# Mutating a nanobody against the RelE toxin

The target was RelE, the mRNA-degrading endonuclease of the bacterial RelBE toxin-antitoxin system.

Target sequence: MFEIRILPAAQKSLIKLSRADRRLVLAIDSAIRALAENPRPAGCKQLAGSKEPPLYRIRVGNYRIIYEVHDDVVLVSVIHVGHRKDIYRVLK

Starting nanobody: DVQLVESGGGLVQPGGSLRLSCAYSGSTFTIKFMDWYRQAPGKERELVAGIMLLRIAPADSTNYADSVKGRFTISRDSAKNTVYLQMNSLKPEDTAVYYCNAFAERGSETRDYWGQGTQVTVSS

Predicted complex (target, then binder):
């Protein structure tokens, strides 16, 4: 199983979102926890140009979770949680 | 069912401190969020402080209303099934009934549970 780490920017986003929509945060938490068993689930997409480490995106409603997969140390680092409208800012 | 019992309220002078406790109990539930709310007479209940208890969240996933940042600290002792609100530098404006809230999963349902409240009075 992969270790899951939530980077500070993603943590801040989850805290903020929990004030607006606690049920959505529960769904995001469940999706992130599932990455421990399978970091590349059905519906994930590898972000273009990402290889070292590879970056992936999964969806929860209108939200996107961007994460790194470090296969060598069996680690998933969640780097961003945000609305689909804001995804271009992070990917730049 | 989930039960929440607040304690630690009382009368205190401006500038003083109090620590509120929320003891939670019940069977077959998982708390996802614990929050403190307060309600002053004639006002709506407002969020004071919260803590996320999700498995992936770091131990310090806390949040505060702007009016209490730097003065209040929420914390948890899971061994005692208790959440605390340390309130420092109290002001007359902090006078209210303080309520503990849990957003908790039981079976397939997640819902809010509330304590009965504890009175905090800050008066010169």
């Amino acid at each position: 199983m992969f270790e899951i780490r939530i980077l500070p920017a993603a943590q801040k986003s989850l805290i903020k979102l929990s004030r607006a929509d606690r049920r959505l945060v529960l769904a995001i938490d469940s999706a992130i926890r599932a990455l421990a068993e399978n970091p590349r689930p059905a519906g994930c997409k590898q972000l273009a140009g990402s290889k070292e480490p590879p970056l992936y995106r999964i969806r929860v409603g209108n939200y996107r979770i961007i994460y790194e997969v470090h296969d060598d140390v069996v680690l998933v680092s969640v780097i961003h949680v945000g609305h689909r409208k804001d995804i271009y800012r992070v990917l730049k | 069912d989930v039960q929440l019992v607040e304690s630690g309220g009382g009368l205190v002078q401006p500038g003083g401190s109090l620590r509120l406790s929320c003891a939670y109990s019940g069977s077959t539930f998982t708390i996802k969020f614990m929050d403190w709310y307060r309600q002053a007479p004639g006002k709506e209940r407002e969020l004071v402080a919260g803590i996320m208890l999700l498995r992936i969240a770091p131990a310090d996933s806390t949040n505060y209303a702007d009016s209490v940042k730097g003065r209040f600290t929420i914390s948890r002792d899971s061994a005692k099934n208790t959440v605390y609100l340390q309130m420092n530098s109290l002001k007359p404006e902090d006078t209210a009934v303080y309520y503990c809230n849990a957003f908790a999963e039981r079976g397939s349902e997640t819902r809010d549970y509330w304590g009965q409240g504890t009175q905090v009075t800050v008066s010169s």

Residues are numbered sequentially along each chain, not by an antibody scheme.

The site was mostly helical, mixing hydrophobic RelE residues (Leu14, Ile15, Val25, Leu26, Ile32) with charged ones (Arg19, Arg22, Arg23, Asp29, Arg33). The nanobody met it with its three CDR loops and part of its framework. All structures and binding changes here were computed, not measured. Each mutant was compared with the baseline, the best design up to that point.

## L54R

In CDR2, the binder's Leu54 rested against RelE's Asp29. The predicted effect of L54R on binding was strongly detrimental. The mutant could not be placed reliably on the target. Arginine might have paired with the aspartate, but leucine's nonpolar shape apparently mattered more.

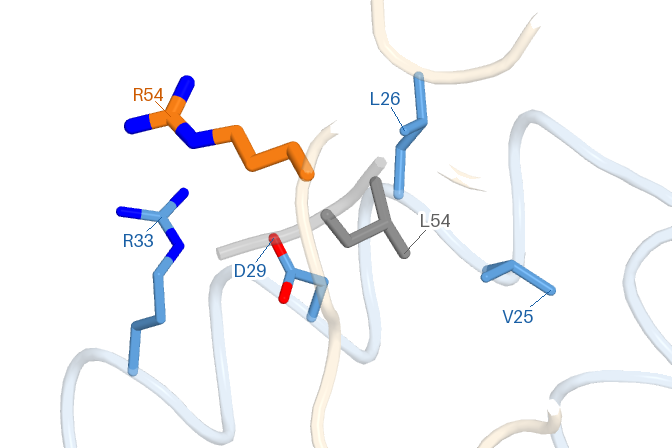
L54R laid onto the baseline pose, with the old side chain gray, the new one orange, and RelE's Val25, Leu26, Asp29 and Arg33 blue. These views use one predicted model apiece and draw its polar contacts as dashes; the discussion ignores those that don't recur across predictions.

## I56M

Ile56, also in CDR2, touched the target's Ile6, Asp29, Ile32 and Arg33. Consider I56M, which left predicted binding about the same. Methionine kept RelE's Asp29 and Ile32 and reached Leu14, while the binder's Asp112 lost its salt bridge to target Arg22. A flexible hydrophobic residue seemed an adequate substitute, but the baseline kept isoleucine.

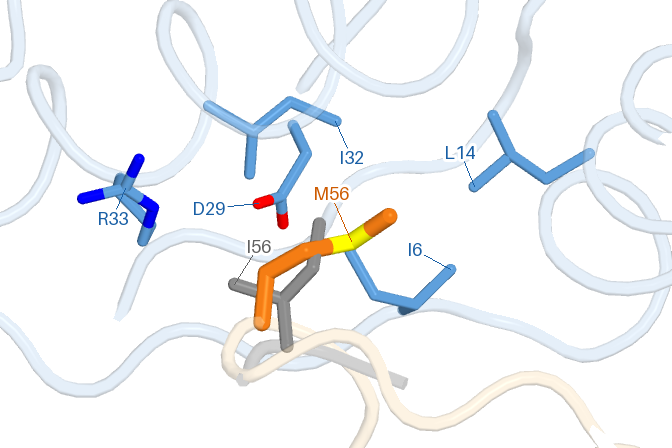
I56M among RelE's Ile6, Leu14, Asp29, Ile32 and Arg33.

## F103D

Phe103 of CDR3 lay against the target's Arg22 and Arg23. Under F103D, predicted affinity fell sharply, and no dependable binding pose emerged. Although aspartate complements arginine's charge, it probably could not replace the broad surface of an aromatic ring.

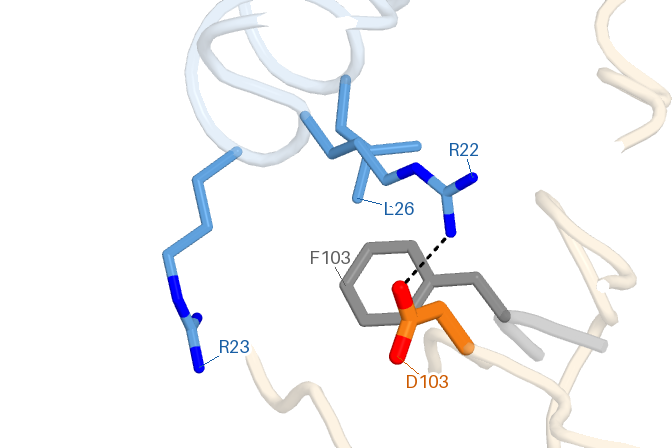
F103D beside RelE's Arg22, Arg23 and Leu26.

## N101D

The binder's Asn101, in CDR3, only grazed RelE's Arg22. What N101D did to modelled binding was essentially nothing, and it was not kept. Aspartate formed a salt bridge with that arginine, while binder Asn63 lost contact with target Ile15. The cost of stripping water from the charges may have offset the new pairing.

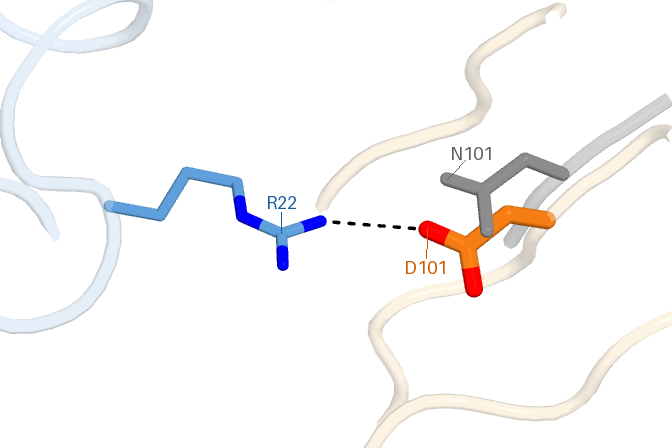
N101D beside RelE's Arg22.

## I56P

I56P replaced the CDR2 isoleucine that met RelE's Ile6, Asp29, Ile32 and Arg33. My read of the prediction was a loss in affinity. Proline made no lasting target contact, and neighboring Arg55 stopped leaning on RelE's Arg33. Unlike methionine, proline probably lacked reach and constrained the loop.

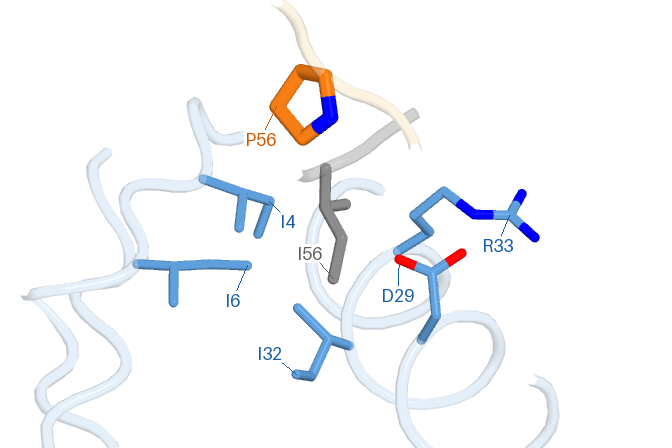
I56P with RelE's Ile4, Ile6, Asp29, Ile32 and Arg33.

## L54S

L54S put a small polar residue where the CDR2 leucine touched target Asp29. Introducing it lowered predicted binding. Serine did not hold on to the target, and the binder's Met52, Thr110 and Asp112 also lost interactions. Together with L54R, this suggested that leucine helped seat the loop.

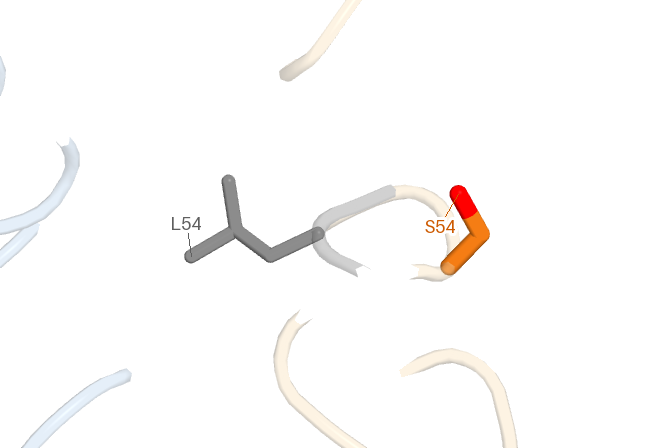
L54S, with the old binder laid onto the new pose.

## F33G

Phe33 of CDR1 nestled among the target's Ser18, Arg22, Val25 and Leu26. The computed effect of F33G was severely detrimental, leaving no trustworthy pose. Removing the ring probably emptied the middle of the interface, and glycine may also have loosened the backbone.

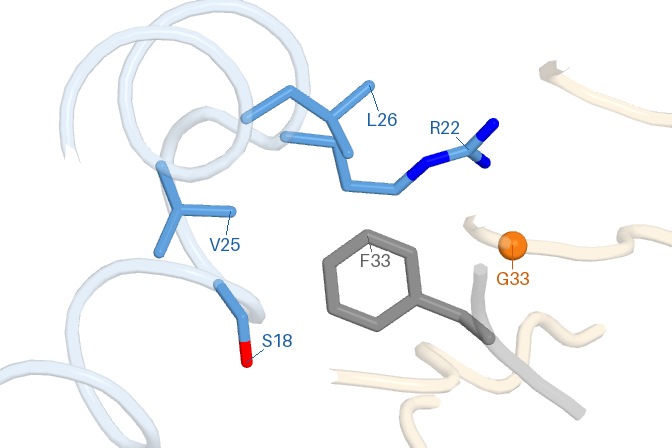
F33G with RelE's Ser18, Arg22, Val25 and Leu26.

## M52L

Met52 of CDR2 touched RelE's Leu14. Consider M52L, which greatly improved predicted binding and became the baseline. Leucine kept that contact and added the target's Ile15 and Ser18. Its branched shape probably fitted the helix better, enough to outweigh losing the salt bridge from binder Asp35 to target Arg22 and the hydrogen bond from binder Asn63 to target Arg19.

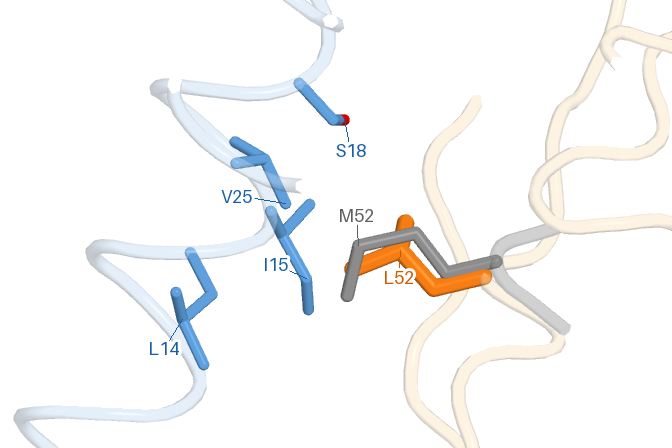
M52L with RelE's Leu14, Ile15, Ser18 and Val25.

## D112E

Asp112 of CDR3 formed a salt bridge with target Arg22. Under D112E, expected affinity dropped steeply. Glutamate found no stable partner, and the binder's Asp35 paired with the arginine instead. The longer side chain may have fitted poorly, but the lost bridge alone did not explain the drop, since I56M had shed it harmlessly.

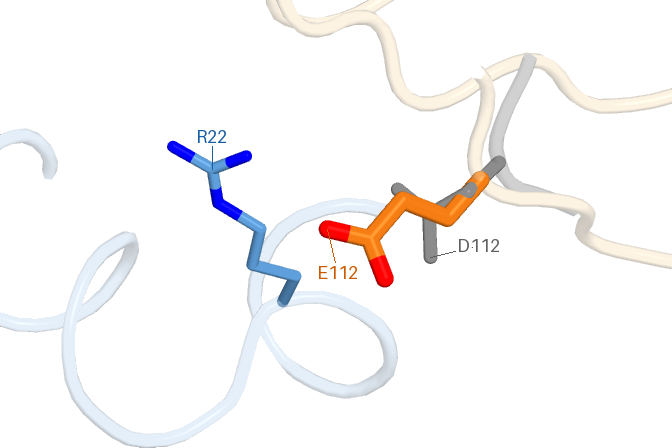
D112E near RelE's Arg22.

## F33W

F33W enlarged the CDR1 ring that sat among RelE's Ser18, Arg22, Val25 and Leu26. What this mutant did to predicted binding, relative to the baseline, was reduce it greatly. Of those target residues, tryptophan retained only Arg22, suggesting that it was too bulky for the space.

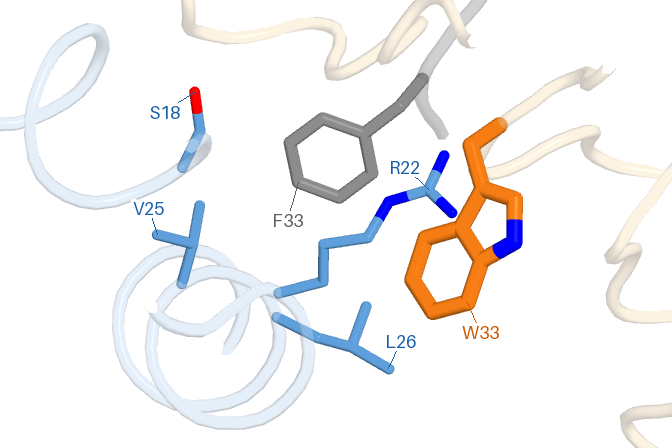
F33W with RelE's Ser18, Arg22, Val25 and Leu26.

## L52V

L52V shortened the binder's new leucine, which touched target Leu14, Ile15 and Ser18. I read the prediction as a large loss in affinity. Valine reached only Ile15, and the salt bridge to RelE's Arg22 passed from binder Asp112 to Asp35. Valine was probably too short to span this patch.

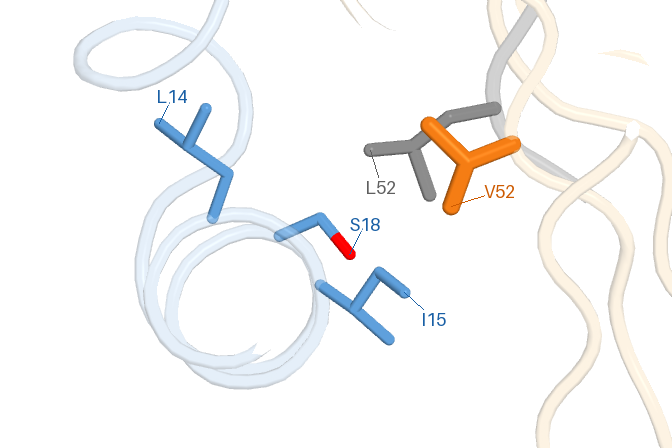
L52V facing RelE's Leu14, Ile15 and Ser18.

## R55Y

Arg55 of CDR2 leaned on target Arg33, bringing positive charges together. Introducing R55Y lowered modelled binding. Tyrosine touched RelE's Ile4 and Arg33 and made a backbone hydrogen bond with Asp29, but binder Ile56 traded target Arg33 for Leu14. That rearrangement may have cost more than relieving the repulsion gained.

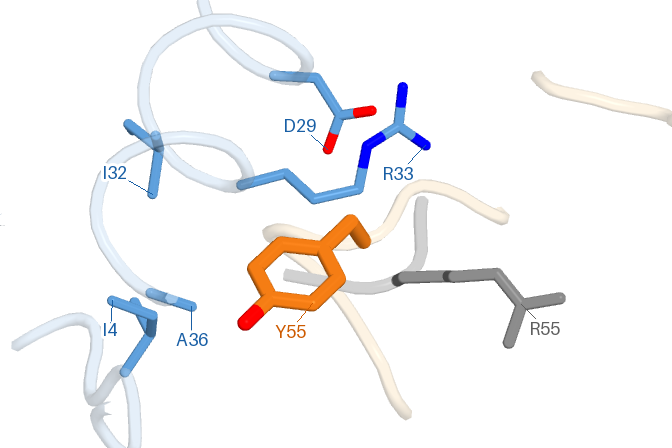
R55Y with RelE's Ile4, Asp29, Ile32, Arg33 and Ala36.

## F103S

F103S removed the CDR3 ring from beside target Arg22 and Arg23. Its predicted effect on binding was highly detrimental. Serine hydrogen-bonded to RelE's Arg22, and the binder's Asp35 and Asn63 regained polar interactions, though its Ser61 lost a hydrogen bond to target Gln11. As with aspartate, a small polar group seemed a poor substitute for aromatic packing.

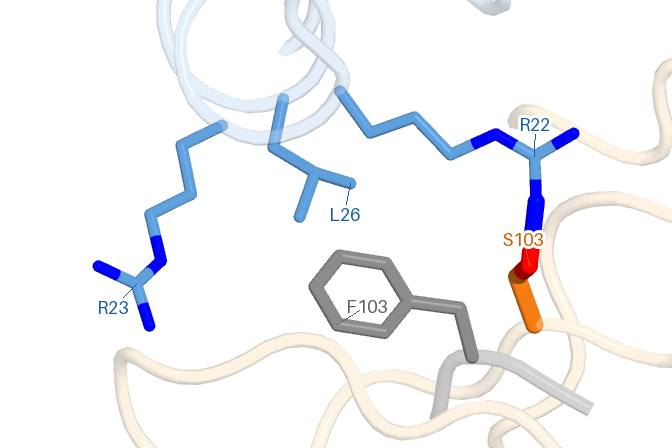
F103S beside RelE's Arg22, Arg23 and Leu26.

## L52F

The binder's Leu52 spanned RelE's Leu14, Ile15 and Ser18. Consider L52F, which made computed binding much worse. Phenylalanine touched the same residues, but binder Phe33 came away from target Leu26, and binder Asp112 from target Arg22. The larger ring probably nudged its neighbors out of place.

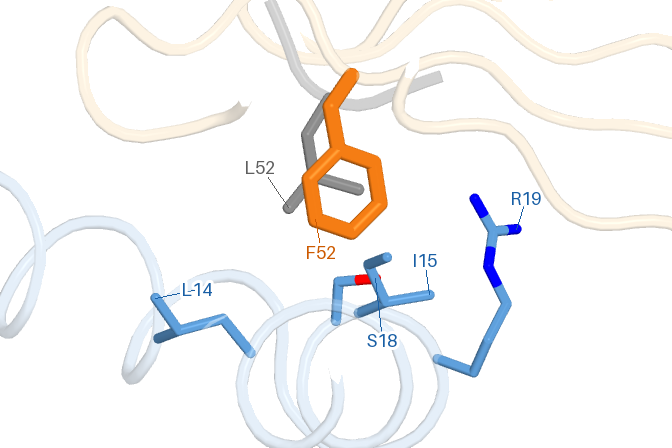
L52F facing RelE's Leu14, Ile15, Ser18 and Arg19.

## E109D

Glu109 of CDR3 had no persistent contact with RelE. Under E109D, predicted affinity went up, and the mutation joined M52L in the baseline. Aspartate also stayed off the target. Elsewhere, binder Asp35 replaced Asp112 as the partner of RelE's Arg22, and binder Asn63 and Thr110 gained hydrogen bonds to target Arg19 and Arg23, respectively. The benefit was presumably indirect, perhaps through the loop's shape.

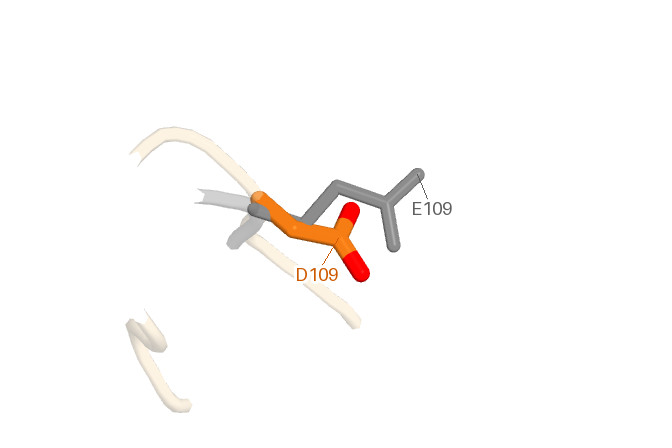
E109D in the binder.

## E105Q

Glu105 of CDR3 just brushed target Leu26. What E105Q did to predicted binding was improve it, so it too was carried forward. Glutamine settled against that leucine, probably because a neutral amide is easier than a charged carboxylate to place beside a hydrophobic surface.

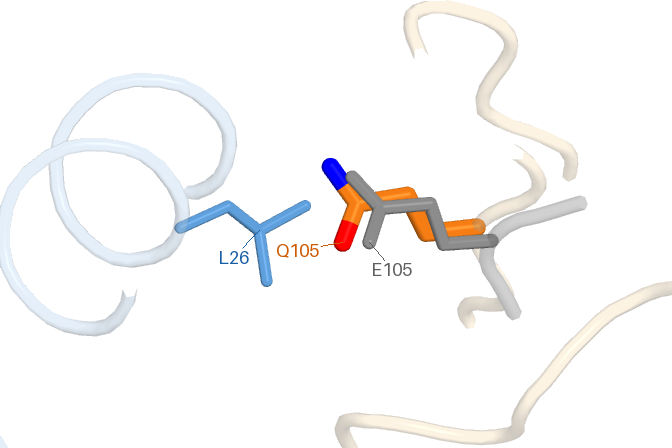
E105Q beside RelE's Leu26.

## F33W on the updated baseline

The binder's Phe33 still contacted RelE's Ser18, Arg22, Val25 and Leu26 when F33W was tried with the altered CDR3. My read was again a large predicted loss in affinity. Tryptophan kept only the target's Ser18 and Arg22. Binder Leu52 also parted from target Leu14, and binder Asp60 lost a hydrogen bond to target Gln11, consistent with an oversized ring disturbing the fit.

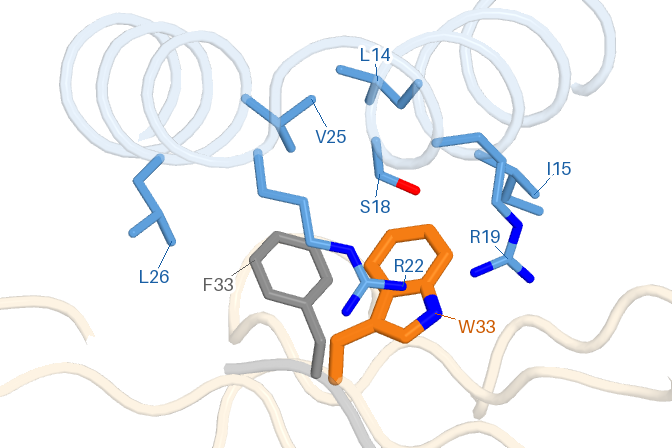
F33W with nearby RelE residues, including Leu14, Ser18, Arg22, Val25 and Leu26.

## The resulting design

The best design was M52L+E109D+E105Q. It had a confidently modelled interface and was predicted to bind far better than the starting nanobody.

Final sequence: DVQLVESGGGLVQPGGSLRLSCAYSGSTFTIKFMDWYRQAPGKERELVAGILLLRIAPADSTNYADSVKGRFTISRDSAKNTVYLQMNSLKPEDTAVYYCNAFAQRGSDTRDYWGQGTQVTVSS

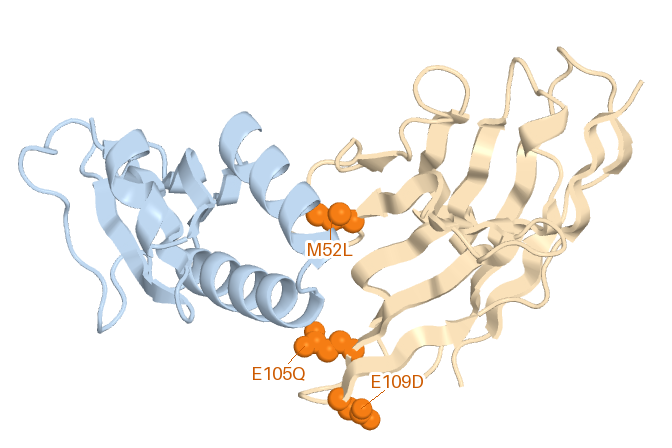
The final complex, with RelE pale blue, the binder pale orange and the mutated side chains as orange spheres.

## What RelE wanted from a binder

The predictions favored closely sized hydrophobic side chains. Binder position 33 suited phenylalanine, lying against RelE's Ser18, Arg22, Val25 and Leu26, far better than glycine or tryptophan. Position 52 suited leucine against target Leu14 and Ile15, ahead of methionine, valine and phenylalanine. The predictions also favored the binder's Phe103 ring beside target Arg22, leucine at 54, isoleucine or methionine at 56, and arginine over tyrosine at 55.

Around this core, the binder's Asp35, Asn63 and Thr110 supplied polar partners for RelE's arginines, though none was itself mutated. In CDR3, the predictions preferred neutral glutamine at 105, next to target Leu26, and aspartate over glutamate at 109 and 112.

The changes to avoid, by these predictions, were resizing the core residues, putting proline at binder position 56, and trading the packing at 54 or 103 for a charge or hydrogen bond. Even on this arginine-rich surface, an added salt bridge did not guarantee better modelled binding.